# Minibinder design against a Mycobacteriales DUF6985 domain-containing protein

Target sequence: MTDTVLGAIAYSEPGGWEGTYTILFVGREVTVRMALGGWDEADRVEPVQRDAVEQFSARRAELCAQADDALYAEYLRRQPELREQFGDDADRLMPIIDGMEGLSDLVTPDFFQVPLPRRGSTDRVVALTYNCSWDVELGLAVKFVNEAVAEVGPQNIVL

Starting binder: MRLRYLKSFSAPAEAAPQLAQYLRNRGIRRAWRAEEEDGKIQLLYIREEGGVLVSVLVEDGIAEVAYYRVLD

Here is the predicted structure of the unmutated complex.
């Protein structure tokens, strides 16, 4: 099906609709897969999910730049602990870097996610998710609530 | 099959569709599901390419998600 805000989306079992979305990452446009949570094909994308995409898109450049800043800050925050855990692998998995551009060698965009809203919630939620070198199982996510960064961490924070 | 615990997290049970979608997005597909008469639900997901098993136990409104490395 096609939507003026969401573009072309198709239901993909299990768990929701898939489409595409173009984000900015370290100053470059990257087209990623979009995933909107849903119960089954007979349901519709929730109005708040559509609104979340619309509001994010209205401020896309600003919000994506905030995501970049949040990723870099999270990398620096986790670096001492995780480098200690990795030992001899630390320079390979979490090198010391001089800025956001160094992070782009370690982190790659994965999905634009729009989770199913919590029961009774009117919050607009968007998460940008990423693969990262230091956690191949969980990766990273920047979770926005009502167009503000609410949490940065492993992708499970979107749940 | 021998397993090594890697990590775990909790999520609300109402996040079940999002959890399923999340695991699929990470290349992890559901391999098995059991529903116990006391309302507990156990799910097992496997990423064959990566040698990873994910166990999901849904009980009392909470989904406990545990990741394991498959050793053999």
């Amino acid at each position: 099906m096609t939507d003026t805000v969401l573009g072309a989306i198709a239901y993909s079992e299990p768990g929701g609709w898939e489409g595409t979305y173009t984000i900015l990452f370290v100053g470059r446009e990257v087209t990623v897969r979009m995933a909107l949570g849903g119960w089954d094909e007979a349901d519709r994308v929730e109005p708040v999910q559509r609104d979340a995409v619309e509001q994010f898109s209205a401020r896309r450049a600003e919000l994506c730049a905030q995501a970049d800043d949040a990723l870099y800050a999270e990398y620096l925050r986790r670096q001492p602990e995780l480098r200690e855990q990795f030992g001899d692998d630390a320079d390979r998995l979490m090198p010391i870097i001089d800025g956001m551009e160094g992070l782009s060698d370690l982190v790659t965009p994965d999905f634009f996610q729009v989770p199913l809203p919590r029961r009774g919630s009117t919050d607009r939620v968007v998460a940008l998710t990423y693969n990262c070198s230091w956690d191949v199982e969980l990766g990273l996510a920047v979770k926005f609530v009502n167009e503000a960064v609410a949490e940065v961490g492993p992708q499970n924070i979107v749940l | 099959m021998r397993l090594r615990y890697l990590k775990s997290f909790s999520a609300p049970a109402e996040a079940a569709p999002q959890l399923a979608q999340y695991l699929r997005n990470r290349g992890i597909r559901r391999a098995w599901r059991a529903e116990e008469e006391d309302g507990k639900i156990q799910l097992l997901y496997i990423r064959e390419e990566g040698g990873v098993l994910v166990s999901v136990l849904v009980e009392d409104g909470i989904a406990e998600v545990a990741y394991y490395r498959v050793l053999d």

All structures and outcomes here were computed by a model and have not been tested experimentally.

## 1. Binder position 28

The first substitution was isoleucine 28 to tyrosine, in the second strand, where isoleucine had no stable target contact. Predicted affinity rose sharply, and this design became the running best. Tyr28 made no stable contact either, and binder Gln21 lost its packing against target Ala35. The contacts did not explain the gain.

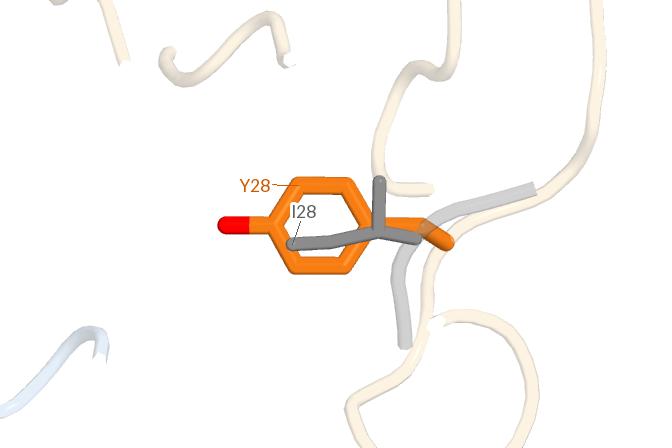
Isoleucine 28 to tyrosine, with the old side chain gray and the new one orange; target residues, blue in close-ups, are too distant to appear. These views use one predicted model apiece and draw its polar contacts as dashes; only those that persist from model to model count as bonds in the text.

## 2. Binder positions 21 and 24

Two helix substitutions came together: glutamine 21 to methionine and arginine 24 to glutamate. Gln21 had touched target Gly15 and hydrogen-bonded to the Leu36 backbone. Arg24 had hydrogen-bonded along target Ser12 to Pro14 and formed a salt bridge with Glu18.

The design scored far below the running best. Met21 packed against target Gly15 and Ala35, and Glu24 only against Pro14. The lost polar bonds and a negative charge near target Glu18 were plausible causes, though neither substitution could be blamed alone.

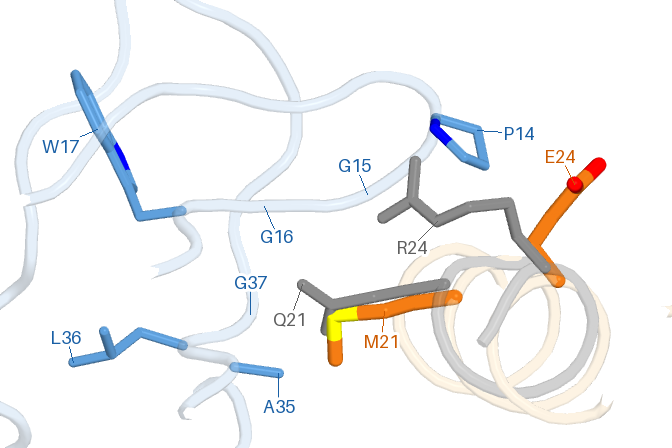
Glutamine 21 to methionine and arginine 24 to glutamate, with target Pro14, Gly15, Ala35 and Leu36.

## 3. Binder position 6

This trial changed leucine 6 to asparagine in the first strand, where leucine had rested against target Glu137. Predicted affinity was essentially unchanged, and the leucine stayed. Asn6 hydrogen-bonded to Glu137 while binder Lys7 stopped packing against it, perhaps an even trade.

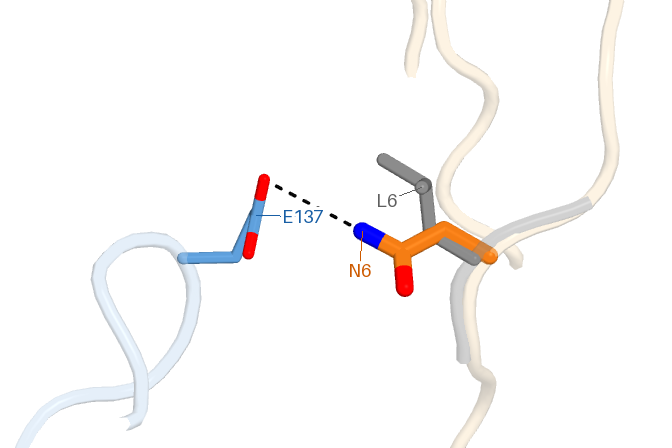
Leucine 6 to asparagine, with target Glu137.

## 4. Binder position 21

Changing glutamine 21 to asparagine shortened the side chain that had touched target Gly15 and bonded to the Leu36 backbone. By the model, the design was less likely to bind. Asn21 kept the Gly15 contact but bonded to the target's Pro14 backbone instead, suggesting that reaching Leu36 took glutamine's length.

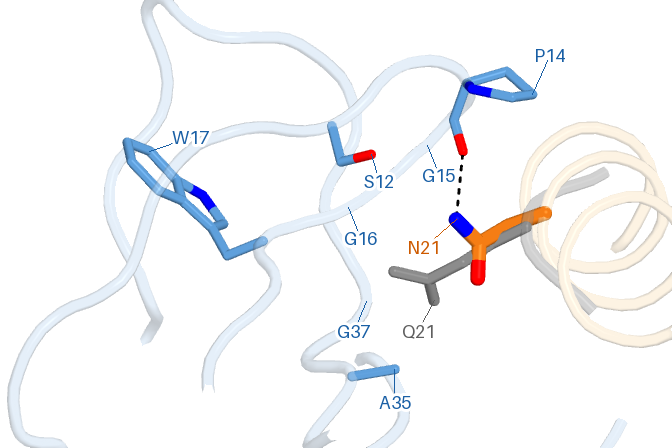
Glutamine 21 to asparagine, with target Pro14, Gly15 and Ala35.

## 5. Binder position 26

Next came arginine 26 to tyrosine, in the helix. Arg26 had formed a salt bridge with target Asp110, hydrogen-bonded to Asn131 and the backbones of Val136 and Glu137, and packed against Gln155.

Predicted affinity fell steeply, and the model could not place the binder reliably. Tyrosine probably could not replace a positively charged group that donated hydrogen bonds in several directions.

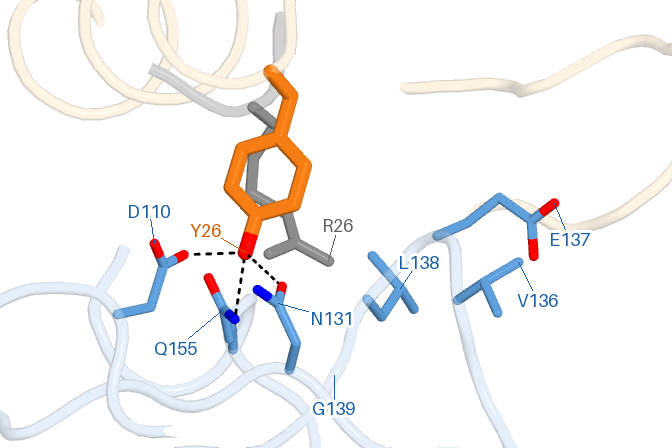
Arginine 26 to tyrosine, with target Asp110, Asn131, Val136 and Glu137.

## 6. Binder positions 18 and 26

This trial paired glutamine 18 to isoleucine with arginine 26 to glutamine. Gln18, in the helix, had lain against target Gly37 and Leu116, while Arg26 held its network around target Asp110.

The pair scored far below the running best and gave no dependable binding geometry. Glutamine was polar but lacked arginine's charge and reach, which may have sufficed; the effect of Ile18 remained unknown.

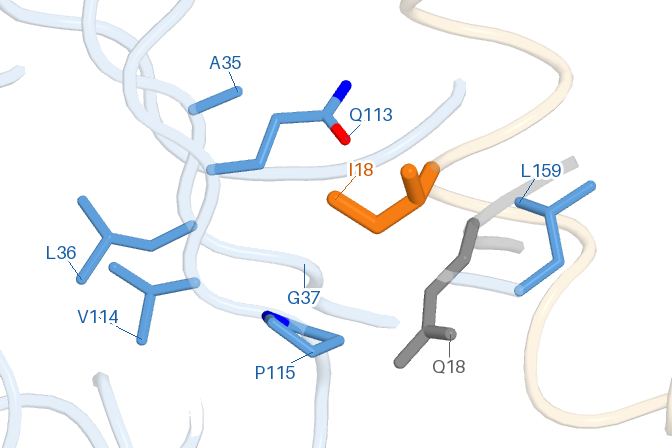
Glutamine 18 to isoleucine, with target Leu36, Gly37 and Pro115.

## 7. Binder positions 9 and 26

Here the substitutions were phenylalanine 9 to leucine and arginine 26 to phenylalanine. Phe9, in the first strand, had packed against target Leu138, Asn156 and Leu159; Arg26 had paired with target Asp110.

The model found this design much less likely to bind and left its position uncertain. Phe26 could supply none of arginine's polar bonds, a likely cause that obscured any effect of the smaller Leu9.

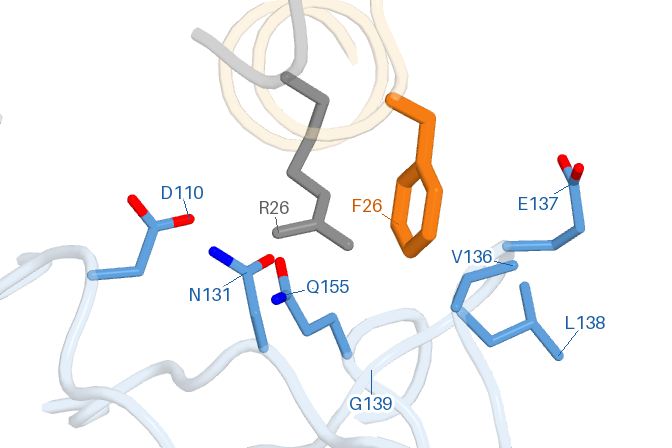
Arginine 26 to phenylalanine, with target Asp110, Asn131 and Gln155.

## 8. Binder positions 15 and 67

Alanine 15 to serine was combined with tyrosine 67 to aspartate. Ala15, in the helix, had only grazed target Leu159, whereas Tyr67, in the fifth strand, had lain against target Glu137 and Leu138.

Predicted affinity dropped heavily, with no trustworthy complex to inspect. Replacing a ring with a negative charge beside target Glu137 seemed the likelier cause, but the substitutions were not separated.

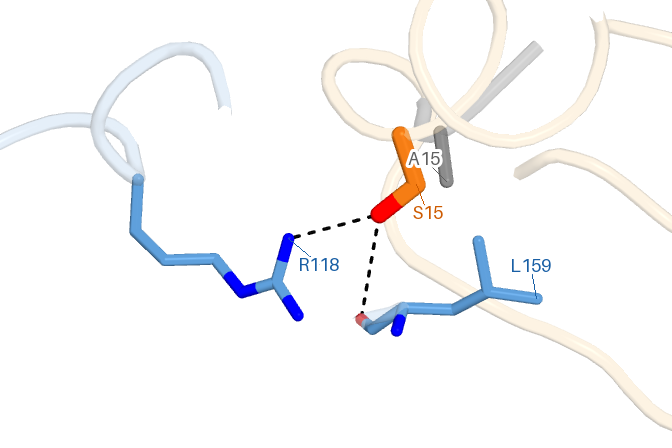
Alanine 15 to serine, with target Arg118 and Leu159.

## 9. Binder positions 15 and 26

This design carried alanine 15 to valine, at the faint contact with target Leu159, and arginine 26 to isoleucine, at the salt bridge to target Asp110. It scored far below the running best, and its docking was unresolved. Losing arginine's polar network could again have explained the result, so little was learned about Val15.

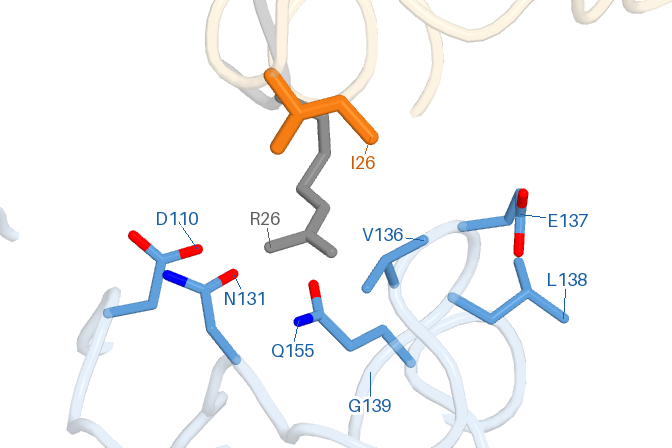
Arginine 26 to isoleucine, with target Asp110, Asn131 and Glu137.

## 10. Binder positions 22 and 67

Tyrosine 22 to phenylalanine accompanied tyrosine 67 to glutamate. Tyr22, in the helix, had packed against target Gln155 and Leu159, and Tyr67 against target Glu137 and Leu138.

Binding became far less likely, by the model, and no reliable arrangement emerged. Glu67 may have repelled target Glu137, although the missing hydroxyl at position 22 could also have mattered.

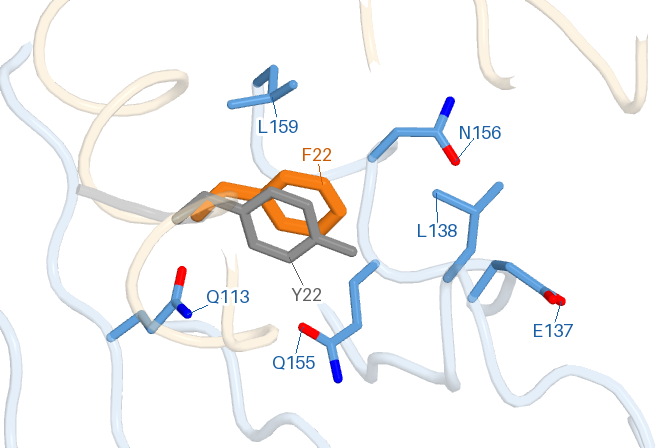
Tyrosine 22 to phenylalanine, with target Leu138, Gln155 and Leu159.

## 11. Binder position 19

The substitution was leucine 19 to phenylalanine, at a helix position that had just brushed target Leu159. Predicted affinity fell a long way, and the binder's placement became uncertain. So light a contact did not explain this; the larger ring may have crowded the interface or the binder's own core.

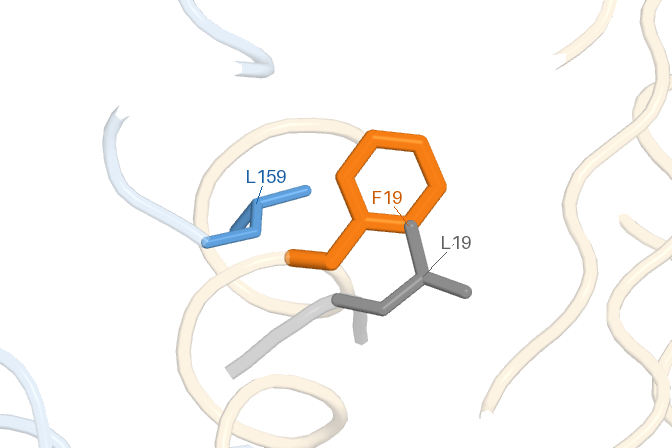
Leucine 19 to phenylalanine, with target Leu159.

## 12. Binder positions 6 and 24

This trial joined leucine 6 to tyrosine with arginine 24 to asparagine. Leu6 had touched target Glu137, and Arg24 had bonded to the target's Ser12 to Pro14 stretch and Glu18.

The design scored below the running best. Tyr6 still touched target Glu137, which gained contacts from binder Tyr28, Arg47 and Val52 but lost those from Lys7. Asn24 kept only packing against target Pro14. The loss of arginine's bonds was a plausible cause, though not an isolated one.

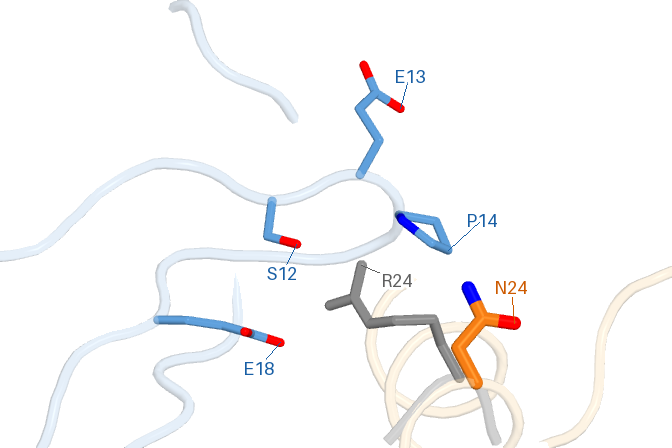
Arginine 24 to asparagine, with target Ser12, Glu13, Pro14 and Glu18.

## 13. Binder position 25

Asparagine 25 to arginine replaced a helix residue that had hydrogen-bonded to target Glu18 and packed against Phe111. Predicted affinity fell. Arg25 touched target Ala35, Phe111 and Gln113 and bonded to Gln113, but no longer to Glu18. Binder Gln21 and Arg24 each lost a bond to the target backbone, suggesting that the longer side chain disturbed its neighbors.

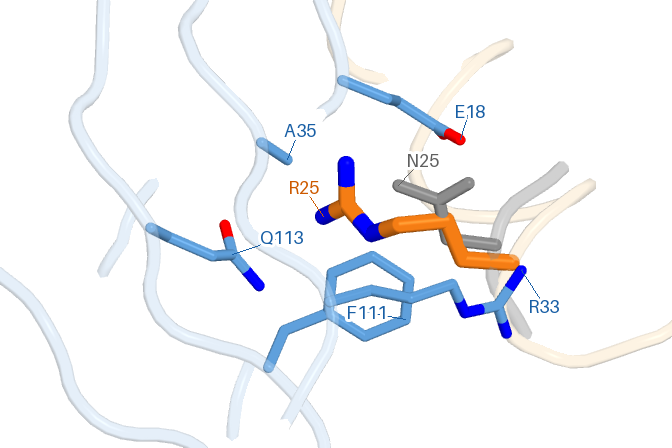
Asparagine 25 to arginine, with target Glu18, Ala35, Phe111 and Gln113.

## 14. Binder positions 18 and 25

Glutamine 18 to asparagine was tried alongside asparagine 25 to arginine. Gln18 had touched target Gly37 and Leu116, and Asn25 had touched target Glu18 and Phe111.

By the model, this design was much less likely to bind. Arg25 made the same contacts as before, while Asn18 packed against target Pro115 and Leu116 and bonded to the Leu116 backbone. The deeper fall than in trial 13 suggested an added cost from Asn18, which its contacts did not explain.

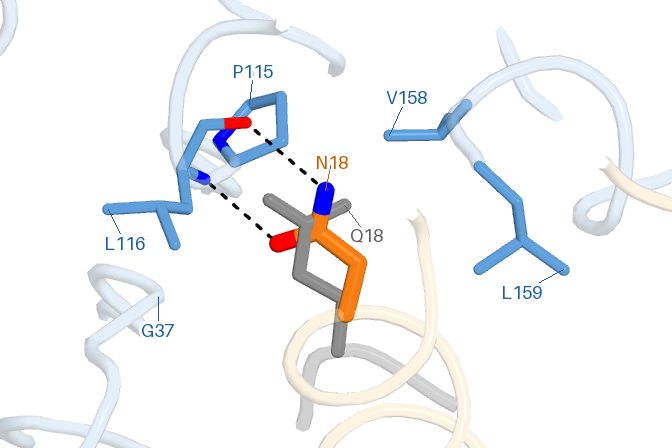
Glutamine 18 to asparagine, with target Gly37, Pro115 and Leu116.

## 15. Binder position 67

Changing tyrosine 67 to valine removed the ring that had lain against target Glu137 and Leu138. The result scored far below the running best. Val67 reached only Glu137. Other contacts shifted, with binder Tyr22 leaving target Leu159 and binder Gln21 losing its bond to target Leu36. Since valine was uncharged, the ring's bulk itself appeared to matter.

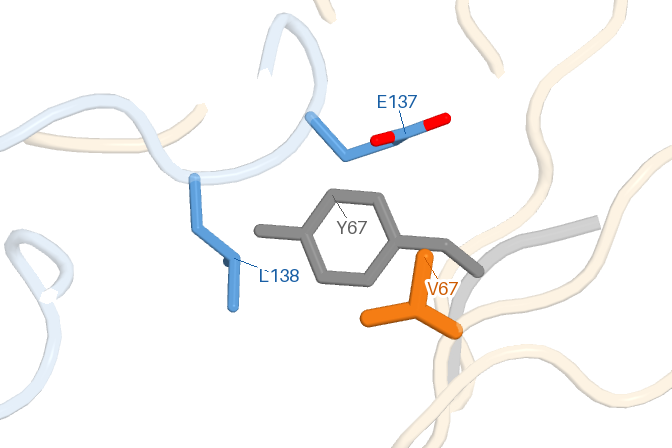
Tyrosine 67 to valine, with target Glu137 and Leu138.

## 16. Binder positions 7 and 22

The substitutions were lysine 7 to valine and tyrosine 22 to tryptophan. Lys7, in the first strand, had formed salt bridges with target Asp135 and Glu137 and packed against Glu137 and Leu138. Tyr22 had touched target Gln155 and Leu159.

Predicted affinity rose, and both substitutions entered the running best. Val7 kept only the Leu138 contact, while Trp22 kept tyrosine's packing and added a hydrogen bond to Gln155. The larger ring may have fitted better, and valine generally suits strands, but neither was tested alone.

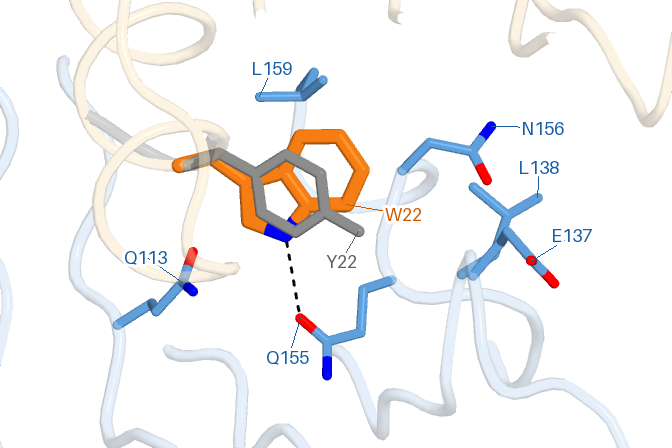
Tyrosine 22 to tryptophan, with target Leu138, Gln155 and Leu159.

## 17. Binder positions 25 and 46

On the new running best, asparagine 25 to arginine was paired with isoleucine 46 to alanine. Asn25 had contacted target Glu18 and Phe111; Ile46, in the third strand, had no lasting target contact.

The design was less likely to bind, by the model. Ala46 made no lasting contact either. Arg25 traded the bond to target Glu18 for one to Gln113, and binder Gln18 and Gln21 lost their bonds to target Leu116 and Leu36. Arg25 may again have unsettled the helix contacts.

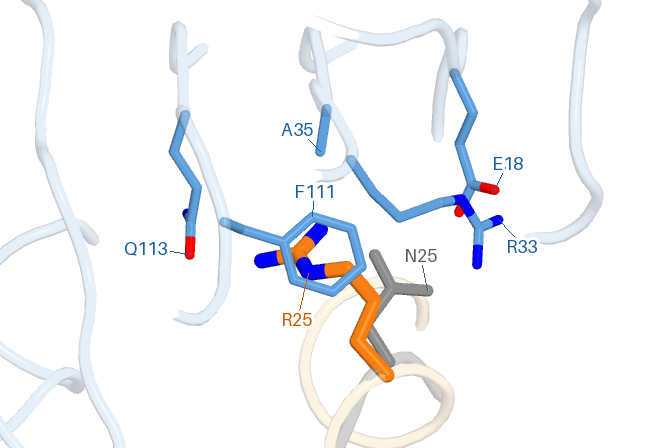
Asparagine 25 to arginine, with target Glu18, Phe111 and Gln113.

## 18. Binder position 25

Asparagine 25 to arginine was then made alone, again replacing the contacts with target Glu18 and Phe111. It scored below the running best. Arg25 packed against target Ala35 and Phe111 without a hydrogen bond, and binder Gln21 again lost its bond to target Leu36. Arg25 thus carried a cost without Ala46, probably by fitting less well than the compact asparagine.

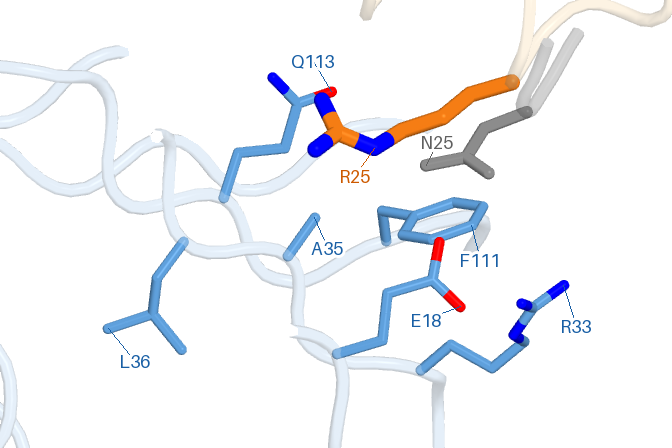
Asparagine 25 to arginine, with target Glu18, Ala35, Leu36 and Phe111.

## The final design and what the predictions favored

The best design came from trial 16 and carried Val7, Trp22 and Tyr28. It scored far above the start, with a confidently predicted interface.

Final binder: MRLRYLVSFSAPAEAAPQLAQWLRNRGYRRAWRAEEEDGKIQLLYIREEGGVLVSVLVEDGIAEVAYYRVLD

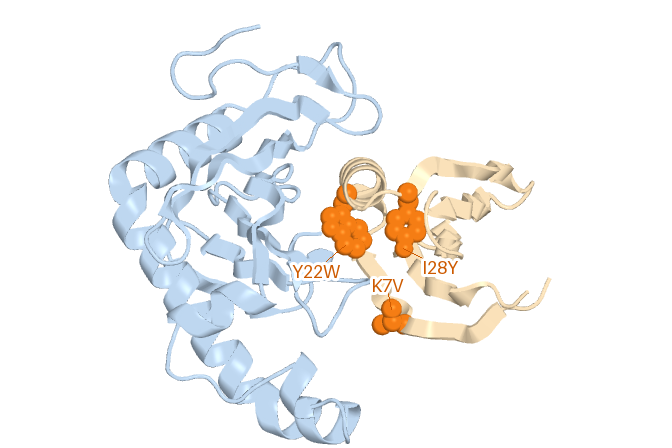
The final complex, with the target pale blue, the binder pale orange and the side chains that differ from the start as orange spheres.

The predictions favored a binder helix with specific polar contacts: Arg26 at target Asp110 and Asn131, Arg24 at target Ser12 and Glu18, Gln21 reaching the target's Leu36 backbone, a compact Asn25 beside target Glu18, and Gln18 by target Leu116. Aromatic side chains at binder positions 9, 22 and 67 covered the target surface around Leu138, Gln155 and Leu159. Tyr28 gave the largest predicted gain without a stable target contact, while position 6 tolerated asparagine and the salt bridges of Lys7 appeared dispensable.

The predictions argued against replacing Arg24 or Arg26, shortening Gln18 or Gln21, putting phenylalanine at position 19 or arginine at position 25, and exchanging Tyr67 for a small or acidic residue.